The target was a PqqD family protein from an Anaerolineales bacterium, or possibly one domain of that protein. Its site combined a hydrophobic surface, formed largely by helices, with neighboring strands and loops and a rim of charged side chains. The binder was a nanobody, and both chains are numbered sequentially as shown.

Target sequence: MTSQLIPAPPAGVISRRLDNETILVSPDAGKIRVLNEVGSHIWQLINGQNNVAAIEAALTAHYNVAPEQVRQDVRAFLDDLTRRGLLEWQTVNTA

Starting nanobody: QVQLVESGGGPVEAGGSLRLSCAASGRTFSTYNIAWFRQAPGKEREFLSVLGPGGRYTSIADSVKGRFTMSRDPAKITVYLQMNGLKPEDTAVYYCAALFGPPYGPSESPYYYDDWGQGTQVTVSS

Co-folded model of the target and the binder:
Amino acid sequence: MTSQLIPAPPAGVISRRLDNETILVSPDAGKIRVLNEVGSHIWQLINGQNNVAAIEAALTAHYNVAPEQVRQDVRAFLDDLTRRGLLEWQTVNTA
Amino acid sequence: QVQLVESGGGPVEAGGSLRLSCAASGRTFSTYNIAWFRQAPGKEREFLSVLGPGGRYTSIADSVKGRFTMSRDPAKITVYLQMNGLKPEDTAVYYCAALFGPPYGPSESPYYYDDWGQGTQVTVSS
Repeated sequence: MTSQLIPAPPAGVISRRLDNETILVSPDAGKIRVLNEVGSHIWQLINGQNNVAAIEAALTAHYNVAPEQVRQDVRAFLDDLTRRGLLEWQTVNTA
Repeated sequence: QVQLVESGGGPVEAGGSLRLSCAASGRTFSTYNIAWFRQAPGKEREFLSVLGPGGRYTSIADSVKGRFTMSRDPAKITVYLQMNGLKPEDTAVYYCAALFGPPYGPSESPYYYDDWGQGTQVTVSS
């Protein structure tokens, strides 16, 4: 049995994509944050179906950036989202 | 959240140099992309430079290229803006800010920055 940690948006976070940007609204106080193109791309992949490795692979395929750099930056961003209450983590077991 | 504090501003004569510091408190400063902006009286905030963790990513505005240099001291959790050849038009409040997200895309808009310092005044006399 293999467990995976899957990032997913929390129930109270509202997002809207506008062109290449994403607007995130927190449930508390309604704080508004804007993600640039790269942050929006990552956010689009945060759908409860992609583990961290899949997100890293998608960005590596899309941007001309070294895989190790992508790995570090994606993980730092996901940690930042978690600390801000904009991300939750789900454990999914595979047969 | 990161708390940012700028220092090192002040009066300087044209042609002179200043070194601004941006210090972070609390959590891991080393994981953020840190940028410098400035705002002259009556103008919008102008992007100057951004520097990623460990210096792995950097960008600098054409208006200050060759005169301003950004660096990072990992041992002290401090980012610097070295400003040389200062001109009266460099007079502004200088801000550091932390980018929300990875730096590979557009990073020059102030709307992409979630955490800001209070600013430090630079005044260049002729």

All structures and outcomes here were computed from predicted models of the interface, not measured.

The nanobody engaged the site mainly through CDR3. Its Phe100 lay against target Arg33, Leu35, Phe77, Leu81 and Arg84, its Pro102 against Val38, Ile42 and Phe77, and its Tyr104 against Val38, Val65 and Asp73. Binder Tyr112 hydrogen-bonded to target Glu21, while binder Asp114 and Asp115 paired with target arginines. Each mutant carried several binder edits and was compared with the current lead, initially this design.

The first mutant, Pro53Arg, Pro110Ser and Tyr111Arg, ranked better. Tyr111 had only grazed target Val34, whereas Arg111 rested against it and formed a salt bridge with Glu21. In CDR2, Arg53 reached target Ala76, where proline had made no stable contact; position 110 stayed off the target. The new charge pair plausibly helped, even as binder Tyr104 lost its hydrogen bonds. All three edits were carried forward.

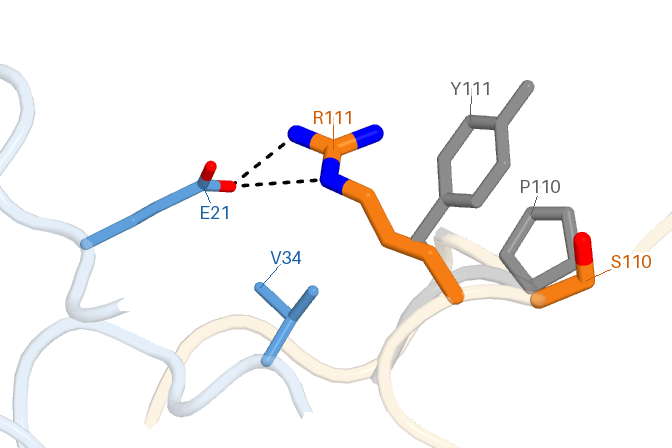
Tyr111Arg and Pro110Ser near target Glu21 and Val34, with old side chains gray, new ones orange and target residues blue. Each close-up shows one of several predicted models, with close polar atoms joined by dashes; the discussion ignores those that don't recur across predictions.

Phe100Glu, Pro102Tyr and Tyr104Met together ranked far worse. The original residues had covered the hydrophobic surface from target Leu35 and Phe77 to Val38 and Val65. No reliable pose emerged, so the new contacts were unknown, but a carboxylate probably suited poorly a place flanked by nonpolar side chains and target Asp80.

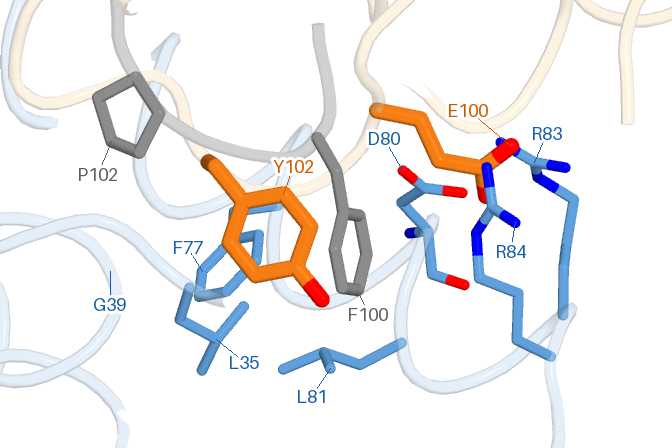
Phe100Glu and Pro102Tyr, overlaid on the earlier pose, near target Leu35, Phe77, Asp80 and Leu81.

Combining Arg53Lys, Tyr104Asn and Asp114Tyr was predicted to weaken binding greatly. The mutant could not be placed with confidence. Asparagine offered little of the ring surface that had met target Val38 and Val65, and tyrosine lacked the charge that had paired Asp114 with target Arg33 and Arg84.

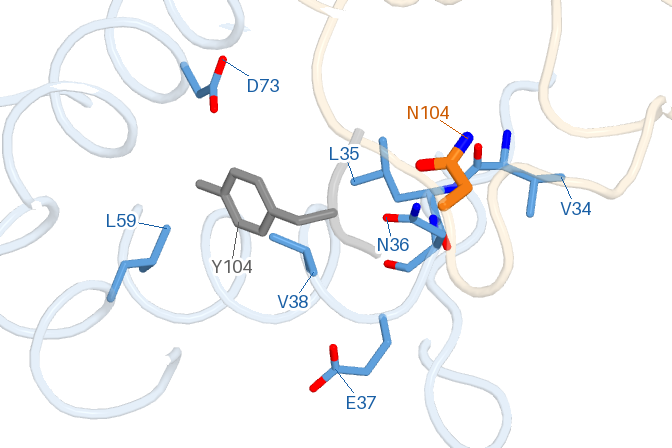
Tyr104Asn, overlaid on the earlier pose, near target Asn36, Val38 and Asp73.

With Gly101Tyr, Tyr104Pro and Asp115Glu, the nanobody ranked much worse. Its position on the target became uncertain. Glutamate kept the charge that had engaged target Arg84, so likelier causes were the missing ring at 104 or the added bulk at 101, where glycine had just brushed target Phe77.

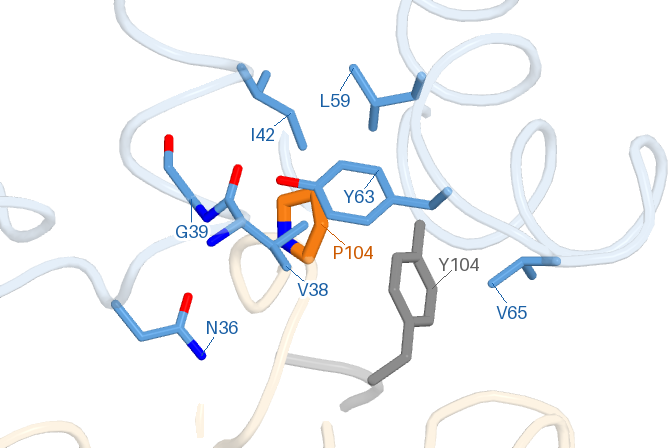
Tyr104Pro, overlaid on the earlier pose, near target Val38, Tyr63 and Val65.

The mutant bearing Tyr57Asp, Pro103Ala and Tyr104Lys also ranked far worse. Tyr57 and Pro103 had only skimmed target Gln69 and Asp73, respectively, making Tyr104 the main contact altered. Lysine might in principle have paired with Asp73, but no dependable complex was modelled.

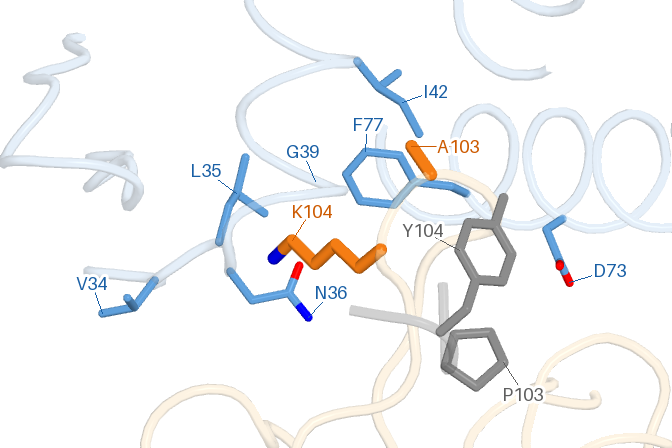
Tyr104Lys and Pro103Ala, overlaid on the earlier pose, near target Ile42, Asp73 and Phe77.

Tyr104Asn, Tyr112Trp and Asp114Ala sharply weakened predicted binding. Besides changing the ring at 104 and the acid at 114, they removed the Tyr112 hydroxyl, the likely donor to target Glu21. Without a trustworthy pose, these losses could not be separated.

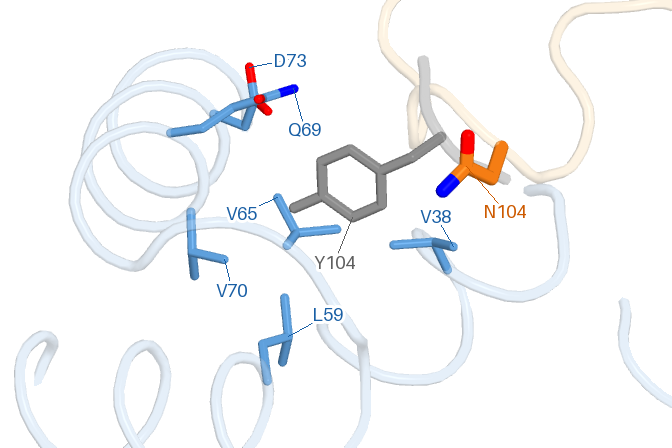
Tyr104Asn, overlaid on the earlier pose, near target Val38, Val65, Gln69 and Asp73.

Next, Gly101Trp, Pro102Leu and Tyr104Leu ranked far below the current lead. All three replacements were hydrophobic, yet no convincing pose was found. Pro102 had fitted against target Val38 and Ile42 while restraining the backbone, which suggested that loop shape mattered as well as nonpolar surface.

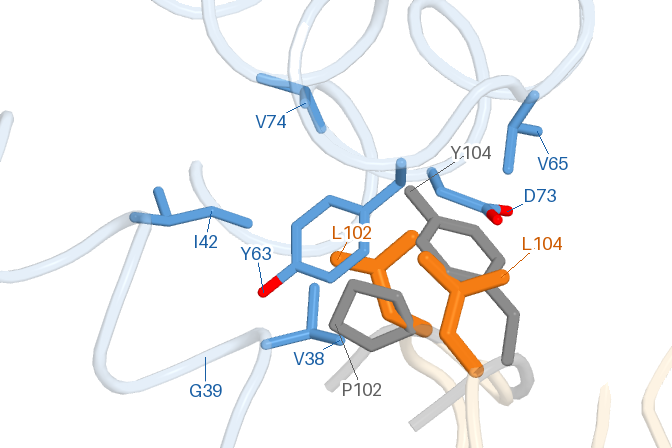
Pro102Leu and Tyr104Leu near target Val38, Ile42, Tyr63 and Val65.

Thr31Asp, Arg56Gly and Ser109Pro left the ranking essentially unchanged. Position 31, in CDR1, lost a glancing contact with target Ala76, Gly56 gained one with Gln69, and position 109 remained out of contact. Hydrogen bonds to target Asn36 passed from binder Pro106 to Pro102 and Glu108, and binder Tyr104 regained its bond to Asp73, without net benefit. The edits were not kept.

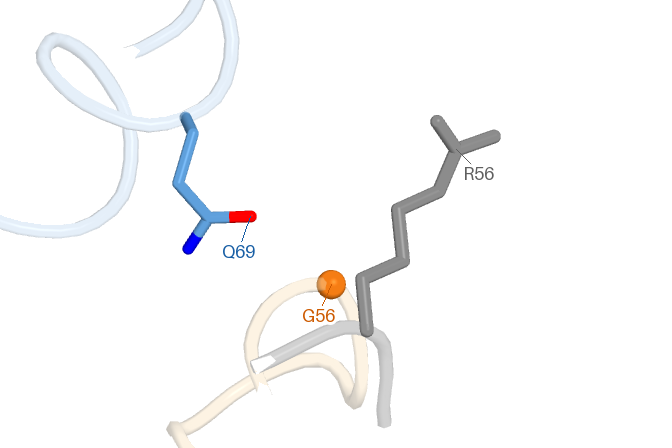
Arg56Gly near target Gln69.

Thr31Ser, Pro102Thr and Asp115Ser ranked much worse. Thr31 had been marginal, but Pro102 had met target Val38 and Ile42, and Asp115 had formed a salt bridge with Arg84. The pose was unresolved, perhaps because small polar residues replaced neither the proline ring nor the charge.

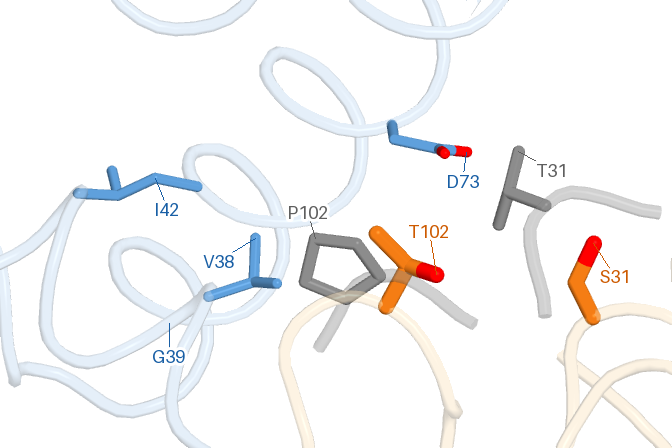
Pro102Thr and Thr31Ser, with target Val38, Ile42 and Asp73.

A large predicted loss of binding followed Thr31Asp, Gly54Asn and Phe100Gly. No reliable pose remained. Asp31 had been tolerated earlier and Gly54 had held no lasting contact, so suspicion fell on removing the side chain that had lain against target Leu35, Phe77 and Leu81.

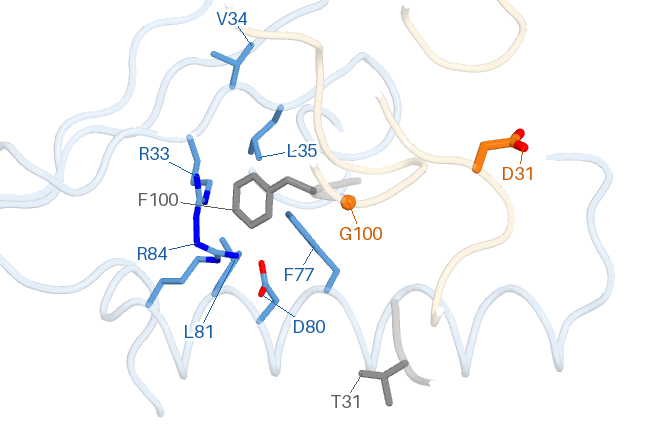
Phe100Gly and Thr31Asp, with target Leu35, Phe77, Leu81 and Arg84.

The combination of Gly101Trp, Tyr112Arg and Asp115Tyr ranked far worse. Tyr112 had lain along target Val34, Leu35 and Asn36 while bonding to Glu21, a dual role that flexible arginine might fill poorly. The acid facing target Arg84 was gone too, and the placement of the nanobody was doubtful.

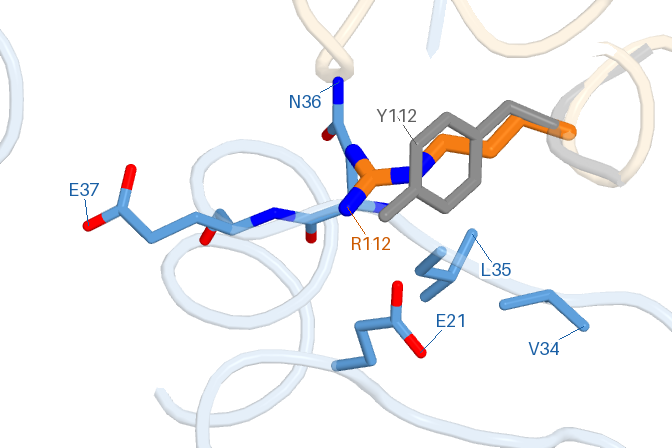
Tyr112Arg, overlaid on the earlier pose, near target Glu21, Val34, Leu35 and Asn36.

Phe100Ala, Arg111Lys and Tyr112Arg were likewise predicted to weaken binding greatly. Lysine preserved the charge that had faced target Glu21, but the rings that had flanked target Leu35 both disappeared. Their loss was a plausible cause, although no firm pose was available to check.

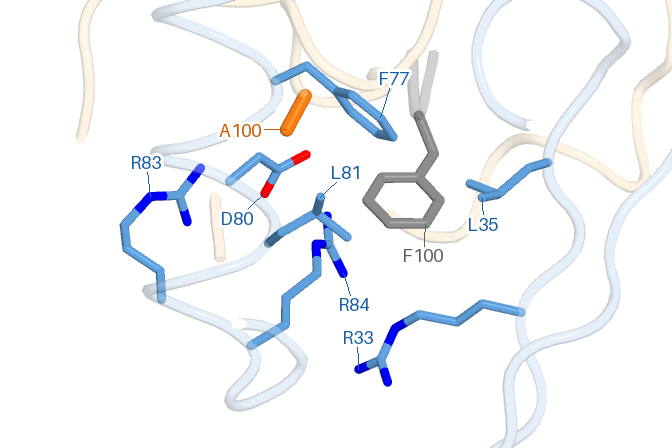
Phe100Ala, overlaid on the earlier pose, near target Leu35, Phe77 and Leu81.

Tyr57Ile, Phe100Leu and Ser109Pro ranked better. Leu100 kept contact with target Phe77 and Asp80 but gave up Arg33, Leu35, Leu81 and Arg84; neither Ile57 nor Pro109 held a stable contact. Meanwhile, the backbones of binder Gly101 and Pro102 hydrogen-bonded to target Asn36 in place of Pro106, and binder Tyr104 bonded to Asp73. A smaller hydrophobic residue may have let the loop settle more favorably, though some of these bonds had appeared in the other Ser109Pro mutant without a gain. This mutant became the current lead.

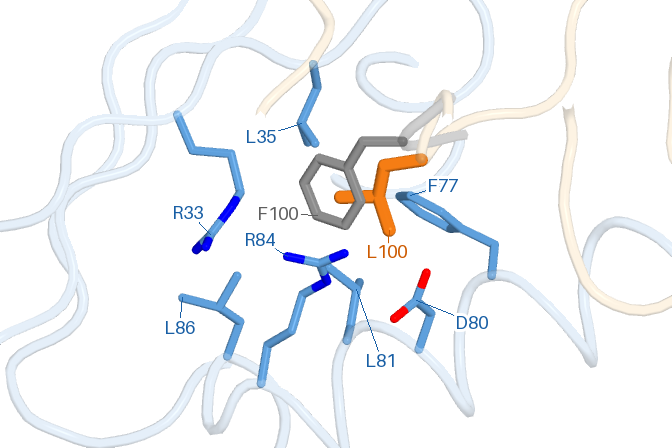
Phe100Leu near target Leu35, Phe77, Asp80 and Leu81.

Leu100Tyr, Pro102Ser and Asp115Arg ranked far worse than that design. They altered the contacts with target Phe77, Val38 and Ile42, and put a positive charge where aspartate had paired with target Arg84. Repulsion may have contributed, but the model gave no credible pose.

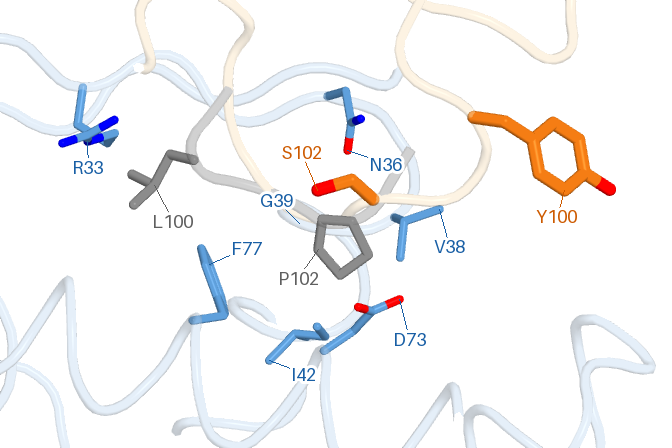
Pro102Ser and Leu100Tyr near target Asn36, Val38, Ile42 and Phe77.

For Gly54Thr, Gly101Asn and Tyr104Met, predicted binding was much weaker. The pose shifted, and position 54 lost its faint contact with target Gln69. Asn101 hydrogen-bonded to the backbone of target Val34 and Asn36, but Met104 retained only Val38, losing Tyr63, Val65 and the bond to Asp73. Binder Pro102 also left target Ile42 and Asp73. The new hydrogen bonds apparently could not repay the loosened fit against the helices.

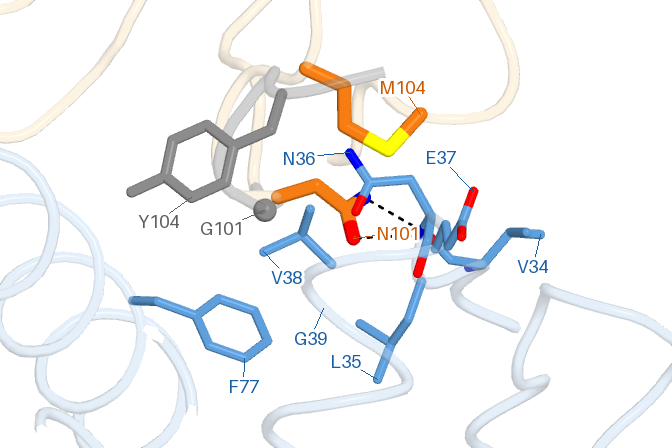
Tyr104Met and Gly101Asn near target Val34, Leu35, Asn36 and Val38.

The mutant with Gly101Gln, Pro102Trp and Asp114Tyr ranked much worse. Large side chains replaced the compact pair whose backbone had bonded to target Asn36, and the acid that had engaged target Arg33 was removed. Crowding was a reasonable inference, since the complex could not be confidently modelled.

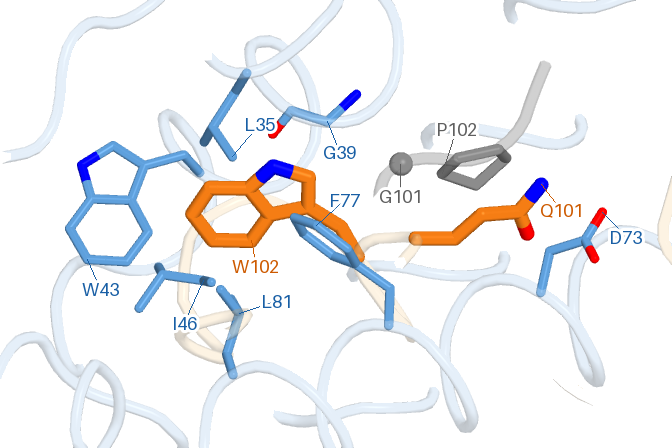
Pro102Trp and Gly101Gln, overlaid on the earlier pose, near target Leu35, Gly39, Asp73 and Phe77.

Arg53Glu, Leu100Val and Pro102Ala were predicted to weaken binding severely. Again no secure pose emerged. The smaller side chains at 100 and 102 may have underfilled the surface around target Phe77, while the edit at 53 reversed the charge beside target Ala76, on a helix that also carried Asp73 and Asp80.

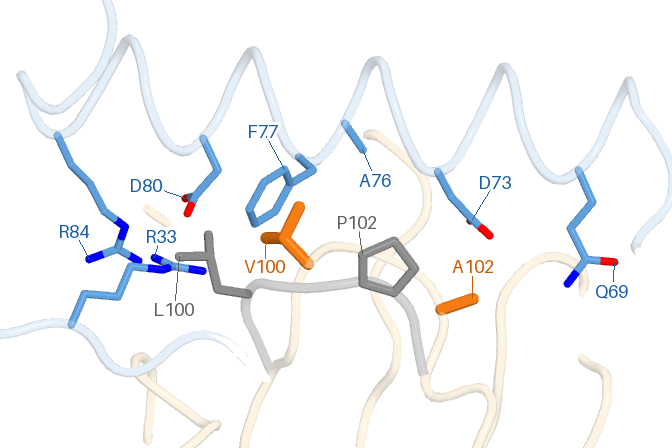
Leu100Val and Pro102Ala near target Asp73, Ala76, Phe77 and Asp80.

The best design therefore carried Pro53Arg, Tyr57Ile, Phe100Leu, Ser109Pro, Pro110Ser and Tyr111Arg. It ranked far better than the start, and its interface was predicted with confidence.

Final nanobody: QVQLVESGGGPVEAGGSLRLSCAASGRTFSTYNIAWFRQAPGKEREFLSVLGRGGRITSIADSVKGRFTMSRDPAKITVYLQMNGLKPEDTAVYYCAALLGPPYGPSEPSRYYDDWGQGTQVTVSS

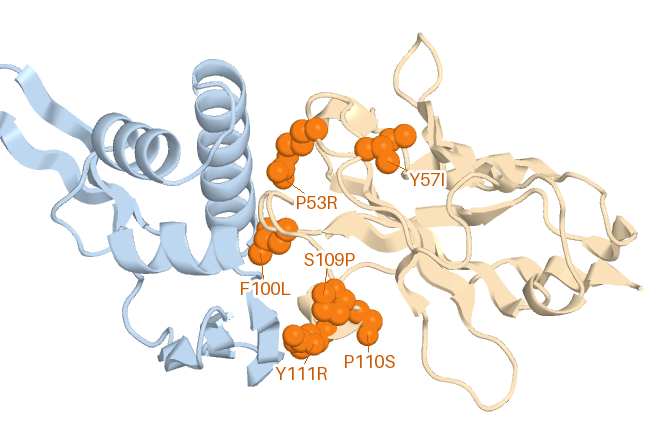
The final complex, with the target pale blue, the binder pale orange and side chains that differ from the start as orange spheres.

No edit was tested alone, so the lessons remained inferences. At the center of the interface, the predictions favored leucine at binder position 100 against target Phe77, with phenylalanine also workable. They favored compact Gly101 and Pro102, whose backbone bonded to target Asn36 while the proline ring covered Val38, Ile42 and Phe77. Binder Tyr104 supplied both a ring for target Val38, Tyr63 and Val65 and a hydrogen bond to Asp73.

Around the rim, the predictions favored complementary partners: binder Arg111 and Tyr112 for target Glu21, Glu108 for Asn36, Asp114 for Arg33 and Asp115 for Arg84, with Arg53 resting on Ala76. They disfavored combinations that put a small or polar residue at binder position 100, added a side chain at 101, replaced Pro102, Tyr104 or Tyr112, or removed the acids facing the target's arginines.